Client: How does an antibody grip a patch where greasy side chains lie among charges and polar backbone groups? My target is BamE from Ferrimonas, a subunit of the beta-barrel assembly machine, and my binder is an Fv.

Target: MRWMGITVAALLLLSGCSRITQDNYDKLELGMSKADVEAVIGRADDCSGSMGTETCVWGTDQRQIKVGFAADRAMLFTHKGL

Starting design: VH: QVQLQESGPGLVAPSQSLSITCTVSGFSLTRNIVNWVRQPPGKGLEWLGMIFRDGGTMYNSALKSRLSISKDNSKSQVFLKMNSLHTDDTARYYCARVYKRYMDYWGQGTTVTVSS VL: DIVLTQSPASLSASVGETVTITCRASGNAYNNVAWYQQKQGKSPQLLVYYADNLADGVPSRFSGSGSGTQYSLKINSLQPDDFGSYYCQHDGIDMWTFGGGTKLEIK

A model of the two together, with the target as the first chain:
Amino acid sequence: MRWMGITVAALLLLSGCSRITQDNYDKLELGMSKADVEAVIGRADDCSGSMGTETCVWGTDQRQIKVGFAADRAMLFTHKGL
Amino acid sequence: QVQLQESGPGLVAPSQSLSITCTVSGFSLTRNIVNWVRQPPGKGLEWLGMIFRDGGTMYNSALKSRLSISKDNSKSQVFLKMNSLHTDDTARYYCARVYKRYMDYWGQGTTVTVSS
Amino acid sequence: DIVLTQSPASLSASVGETVTITCRASGNAYNNVAWYQQKQGKSPQLLVYYADNLADGVPSRFSGSGSGTQYSLKINSLQPDDFGSYYCQHDGIDMWTFGGGTKLEIK
Repeated sequence: MRWMGITVAALLLLSGCSRITQDNYDKLELGMSKADVEAVIGRADDCSGSMGTETCVWGTDQRQIKVGFAADRAMLFTHKGL
Repeated sequence: QVQLQESGPGLVAPSQSLSITCTVSGFSLTRNIVNWVRQPPGKGLEWLGMIFRDGGTMYNSALKSRLSISKDNSKSQVFLKMNSLHTDDTARYYCARVYKRYMDYWGQGTTVTVSS
Repeated sequence: DIVLTQSPASLSASVGETVTITCRASGNAYNNVAWYQQKQGKSPQLLVYYADNLADGVPSRFSGSGSGTQYSLKINSLQPDDFGSYYCQHDGIDMWTFGGGTKLEIK
């Protein structure tokens, strides 16, 4: 495909040029707001939750960071494939 | 060097309040989170709560109605208050620094006995 | 809230033996499990974080493992200084919890 938009999206997902890295994961700290987390690793790909909690995912099933928030404070952190 | 030291009343009567001060050195309370943990004699560890960098708090849900954590950043002090004491609140009380998501430095603890 | 069930509650072993302590979580802990050692009369000390990472200065005869709901601490070739109590801990989204502890005694 020759369109730049599709190529850029594919390159970001495949090349690891995204901010979903071990080094950036290691900068995440307990109690960060969602905005603070997104300043380090970029906008979340998907978020779900209710009643003052929210869990957000960055990356793919193979290479991802997942952060759980309570009252906009990062409390639960997982990663794989970094 | 990072240090934490708890200072408390020792002996307290039931139904009264407990106040413990955690004095820290080697790190700033504006940049670090502090946990409170207790241990009854001969028993395991129980998380009580934490105070975040901005002064917000989170508490053990079973104790939340009786707990208050606060701090004075300029004095490098964190305060634990527990109301309506029972003899079951007899324990060694610790403060600990949170590094990332775990407790890397602990105070030596202070024993509080709740007894008539 | 995640409940941690630690076993065994107590264990007798000899110097040189290898022991394994387990920690079962009531739900997926997402590898957010730490292990602490507490020698008698002392404050707890961090051994393992994020299920399988050794804290600085911890001897390599200690190792953590597990995922999901099942986690373990293994101590190879026990030394005299290893006797004491061991606790697993989960840093949950709105609650931190400890296992009930394992007291490791010299046989």

Consultant: It has to bury the greasy parts while replacing the hydrogen bonds that polar groups lose with water. Here the heavy chain surrounds target L30 and M75 and pairs charges with E29 and R73, while the light chain covers the neighbouring strands. Numbering is sequential along each chain. Every structure and effect I describe is a computed estimate, not a measurement.

Client: What does the first mutant, light-chain I93W, do?

Consultant: It is predicted to bind worse. Isoleucine in CDR-L3 rests against target T53, G68 and F69. Tryptophan also reaches A70 and L76, but heavy-chain M50 loses target M75 and light-chain N32 loses L76. The bulky ring may gain its contacts at its neighbours' expense.

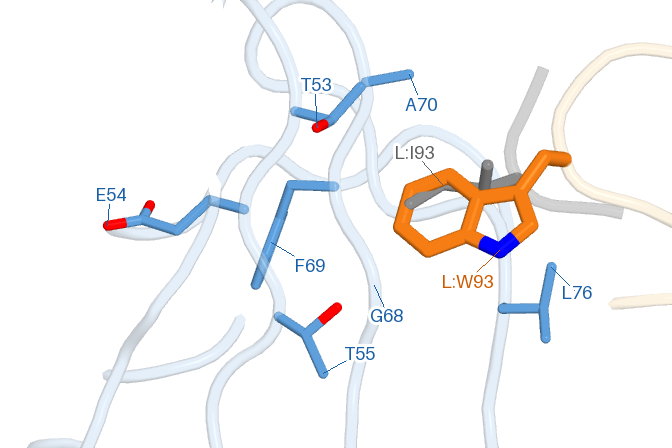
Light-chain I93W near target T53, G68, F69, A70 and L76, with the old side chain gray, the new one orange and target residues blue. Dashes in these pictures mark polar contacts in a single prediction; the text follows the consensus of the predictions, so the two can differ.

Client: And light-chain A29V?

Consultant: That is predicted to be neutral. Neither alanine nor valine at this CDR-L1 position touches the target consistently, so the extra methyl groups seem to have nothing to grip.

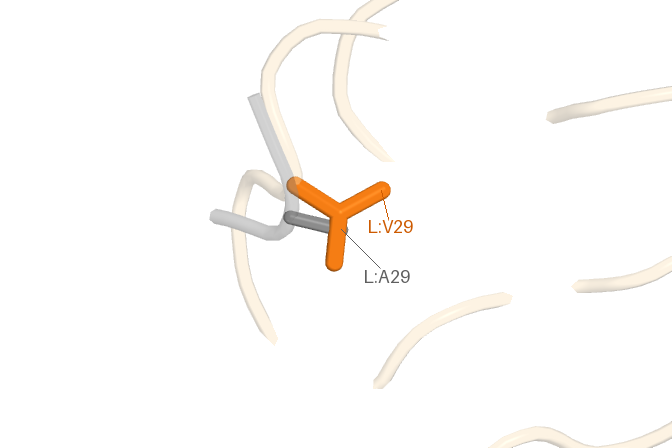
Light-chain A29V, with no target residue close enough to draw.

Client: What about heavy-chain D54G/light-chain I93L?

Consultant: Predicted affinity falls. Glycine removes the CDR-H2 salt bridge to target R73, while leucine keeps the isoleucine's contacts and adds A70. The lost charge pair is a plausible cause, but this mutant cannot separate the changes.

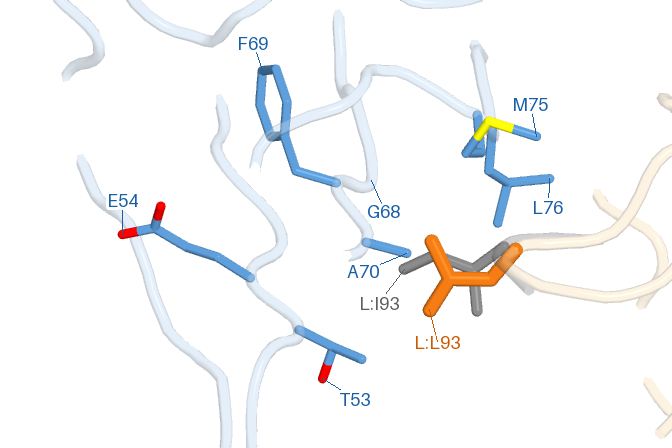
Light-chain I93L beside target T53, G68, F69 and A70.

Client: Suppose the change is light-chain I93D.

Consultant: It is predicted to impair binding severely. No reliable bound arrangement emerges, so the new contacts are unknown. Presumably a carboxylate is costly to bury where isoleucine meets target T53, G68 and F69, none of which offers a positive charge.

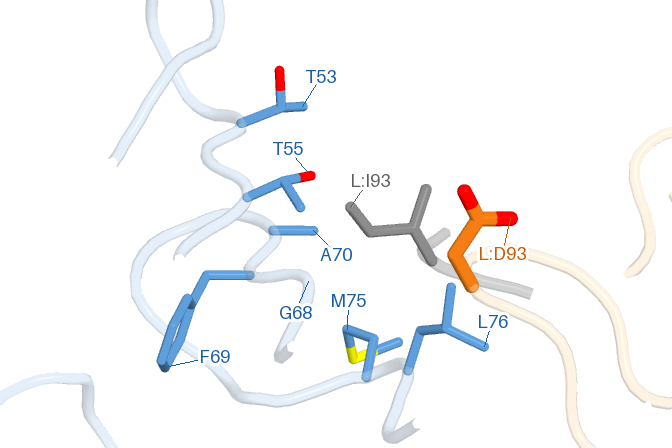
Light-chain I93D with target T53, G68 and F69.

Client: How does heavy-chain K100T fare?

Consultant: Predicted affinity holds steady. The CDR-H3 lysine hydrogen-bonds to the backbone of target D26, whereas threonine makes a backbone-to-backbone bond with L30. One may offset the other.

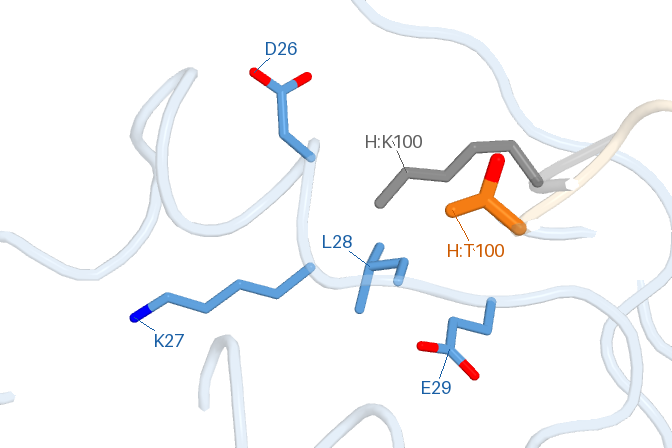
Heavy-chain K100T near target D26, K27, L28 and E29.

Client: And light-chain Y50H?

Consultant: It is predicted to bind about as well. The CDR-L2 tyrosine lies against target T78 and H79 and bonds to the H79 backbone. Histidine instead touches and hydrogen-bonds to Y25, and bonds to the F77 backbone. Either polar ring apparently finds partners. The starting design remains the running best.

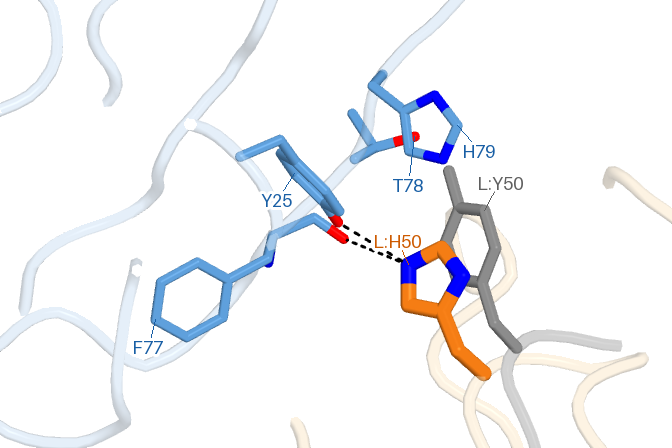
Light-chain Y50H among target Y25, F77, T78 and H79.

Client: What happens with light-chain Y30W?

Consultant: Predicted affinity rises. Tyrosine in CDR-L1 touches only target T78. Tryptophan spreads across T55, K66, L76 and T78, and there is a backbone hydrogen bond with T78. The broader ring probably suits this sheet face, where threonine methyls, a leucine and a lysine's carbon chain offer nonpolar surface. This mutant becomes the running best.

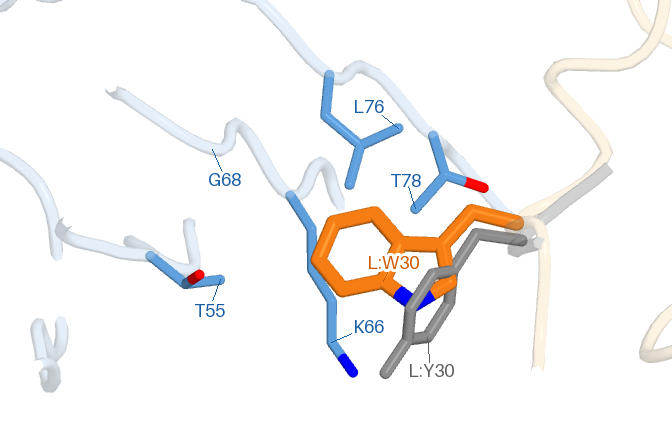
Light-chain Y30W against target T55, K66, L76 and T78.

Client: On that background, what about light-chain I93V?

Consultant: The change is predicted to be neutral. Isoleucine now touches target T53, G68, F69 and L76, and valine retains just G68 and F69. A compact, branched hydrophobe covering those seems sufficient. Isoleucine stays.

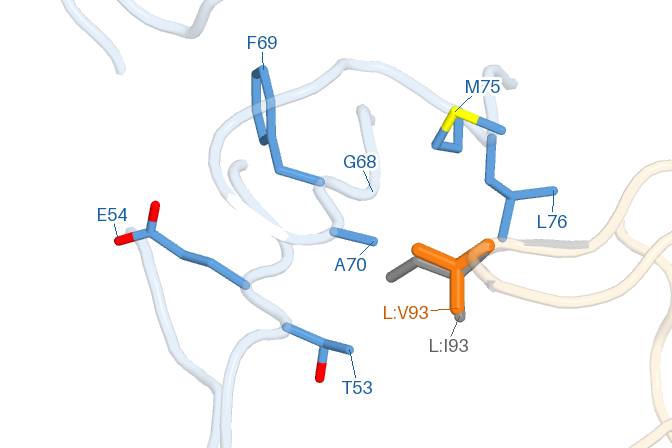
Light-chain I93V beside target T53, G68, F69 and L76.

Client: And light-chain D91G?

Consultant: It is predicted to stabilize the complex. Both aspartate and glycine in CDR-L3 only graze target M75 and L76, but light-chain W30 gains contact with target V67 and F77. Removing a charge beside greasy residues, or freeing the loop, may let the tryptophan settle closer. The running best now carries light-chain Y30W/D91G.

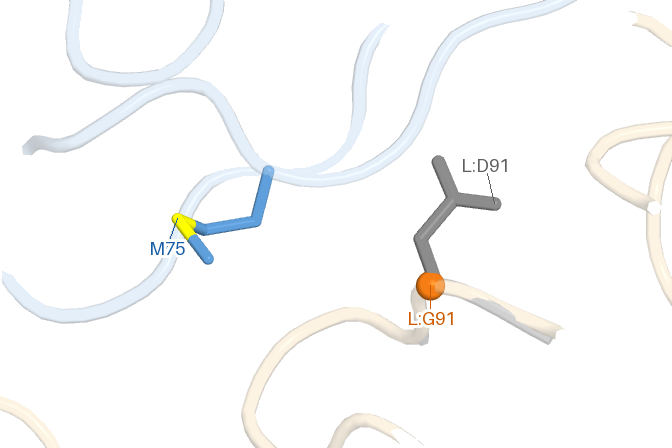
Light-chain D91G near target M75.

Client: What does light-chain N32F do?

Consultant: It is predicted to bind far worse. The CDR-L1 asparagine touches target L76 and bonds to the F77 backbone; phenylalanine touches L76 and T78 but lacks that bond. Heavy-chain R101 leaves target Y25 and F77 for L76 and the M75 backbone, heavy-chain M50 loses L30, and light-chain I93 gains L76. The ring may be crowding the arginine out of place.

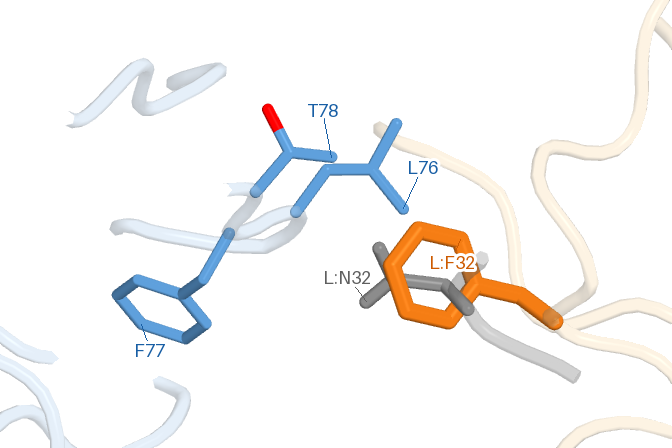
Light-chain N32F beside target L76, F77 and T78.

Client: How about heavy-chain R101K/light-chain D94M?

Consultant: Predicted affinity is essentially unchanged. Like the CDR-H3 arginine, lysine touches target F77 and bonds to the L28 backbone, though it leans on L28 instead of Y25. In CDR-L3, aspartate only brushes target A70, while methionine meets T53. Light-chain I93 trades F69 for A70 and L76. These exchanges yield no evident gain.

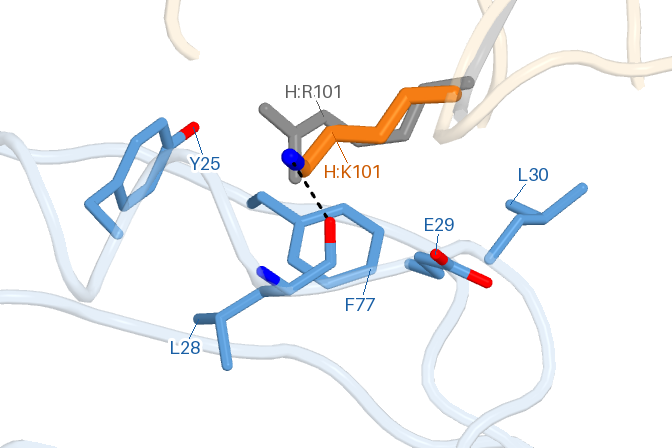
Heavy-chain R101K near target Y25, L28 and F77.

Client: And heavy-chain R101K alone?

Consultant: That too is predicted to be neutral. Lysine keeps the arginine's contacts with target Y25 and F77 and its bond to the L28 backbone, and adds packing against L28. Both offer a long carbon chain with a hydrogen-bonding tip, which may explain the tie. The running best keeps arginine.

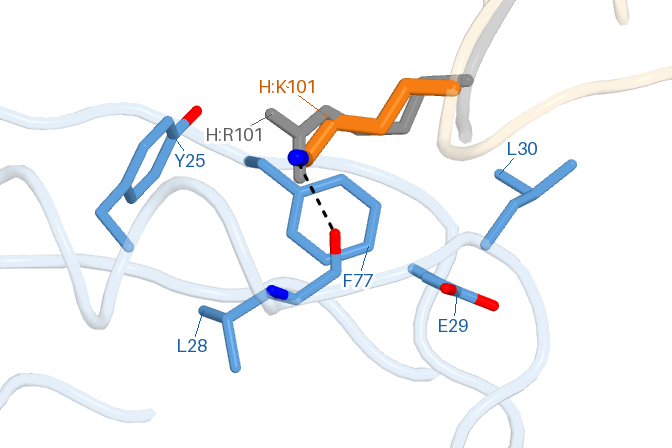
Heavy-chain R101K among target Y25, L28, L30 and F77.

Client: What about heavy-chain R101K/light-chain N32F?

Consultant: Together they are predicted to improve binding. Phenylalanine gives up the asparagine's backbone bond but lies against target L76 and F77. Lysine touches Y25, L28 and F77 and bonds to the backbones of both Y25 and L28, while heavy-chain K100 gains a salt bridge to target E29. Neither change is predicted to help alone, so I infer that the slimmer lysine can hold its place beside the ring where arginine cannot. Both join the running best.

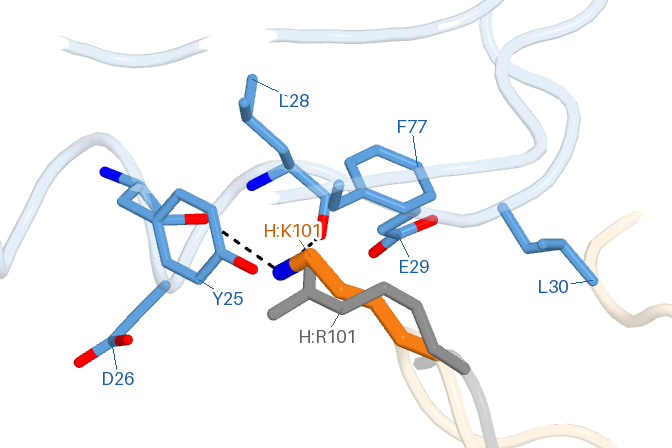
Heavy-chain R101K with target Y25, L28, E29 and F77.

Client: From there, heavy-chain K101T/light-chain I93L?

Consultant: Predicted affinity falls sharply. Threonine touches only target L76, giving up the lysine's hold on Y25, L28 and F77, while leucine keeps the isoleucine's contacts and adds L76. Heavy-chain K100 swaps its E29 salt bridge for a bond to the L28 backbone, heavy-chain V98 loses L30, and light-chain F32 gains T78. Threonine is probably too short, but leucine, never tested alone, may share the blame.

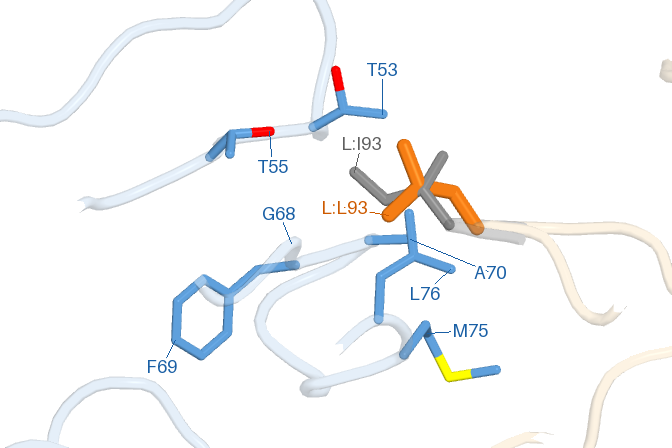
Light-chain I93L near target T53, G68, F69 and L76.

Client: And heavy-chain M50I?

Consultant: It is predicted to destabilize the complex greatly. The CDR-H2 methionine spans target L30 and M75, while isoleucine scarcely reaches L30. Heavy-chain V98 also loses L30, and heavy-chain K100 loses E29. New contacts, from heavy-chain R53 to E29, heavy-chain K101 to the M75 backbone and light-chain F32 to T78, do not compensate. A long, flexible side chain apparently fits here better than a branched one.

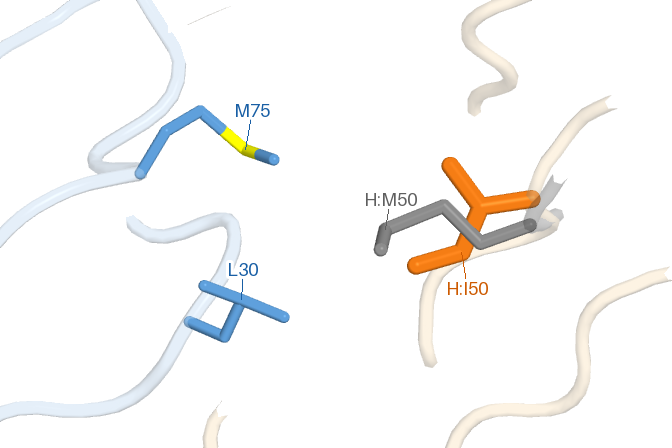
Heavy-chain M50I beside target L30 and M75.

Client: Which design comes out best overall?

Consultant: The one with heavy-chain R101K and light-chain Y30W/N32F/D91G. It is predicted to bind far better than the start, with a confidently modelled interface.

Final design: VH: QVQLQESGPGLVAPSQSLSITCTVSGFSLTRNIVNWVRQPPGKGLEWLGMIFRDGGTMYNSALKSRLSISKDNSKSQVFLKMNSLHTDDTARYYCARVYKKYMDYWGQGTTVTVSS VL: DIVLTQSPASLSASVGETVTITCRASGNAWNFVAWYQQKQGKSPQLLVYYADNLADGVPSRFSGSGSGTQYSLKINSLQPDDFGSYYCQHGGIDMWTFGGGTKLEIK

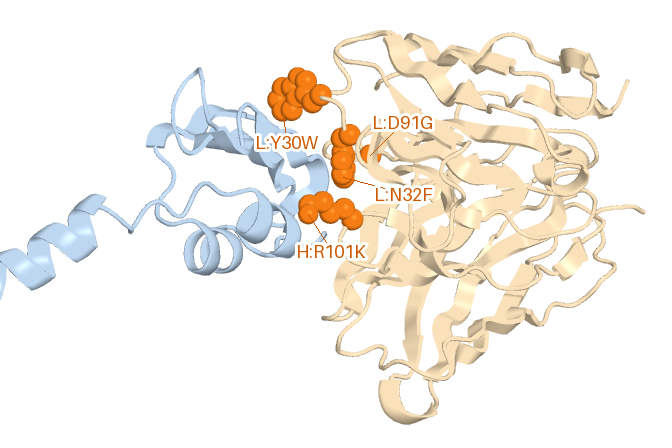
The final complex, with the target pale blue, the binder pale orange and side chains that differ from the start as orange spheres.

Client: So what does this target want from a binder?

Consultant: The predictions favor a hydrophobic enclosure of target L30 and M75, built from heavy-chain I33, M50, F52, M58 and V98 and light-chain W96. Around it, heavy-chain R53 and K100 pair with target E29, and heavy-chain D54 with R73. Heavy-chain position 101 suits a long, basic side chain reaching target Y25, L28 and F77.

On the light chain, they favor tryptophan at 30 across the sheet, glycine at 91, a polar ring at 50 and isoleucine or valine at 93. Phenylalanine at 32 is favored together with heavy-chain K101, and disfavored beside arginine there.

They argue against aspartate or tryptophan at light-chain 93 and isoleucine at heavy-chain 50. Less certainly, since those changes come with another, avoid removing heavy-chain D54 or shortening heavy-chain K101.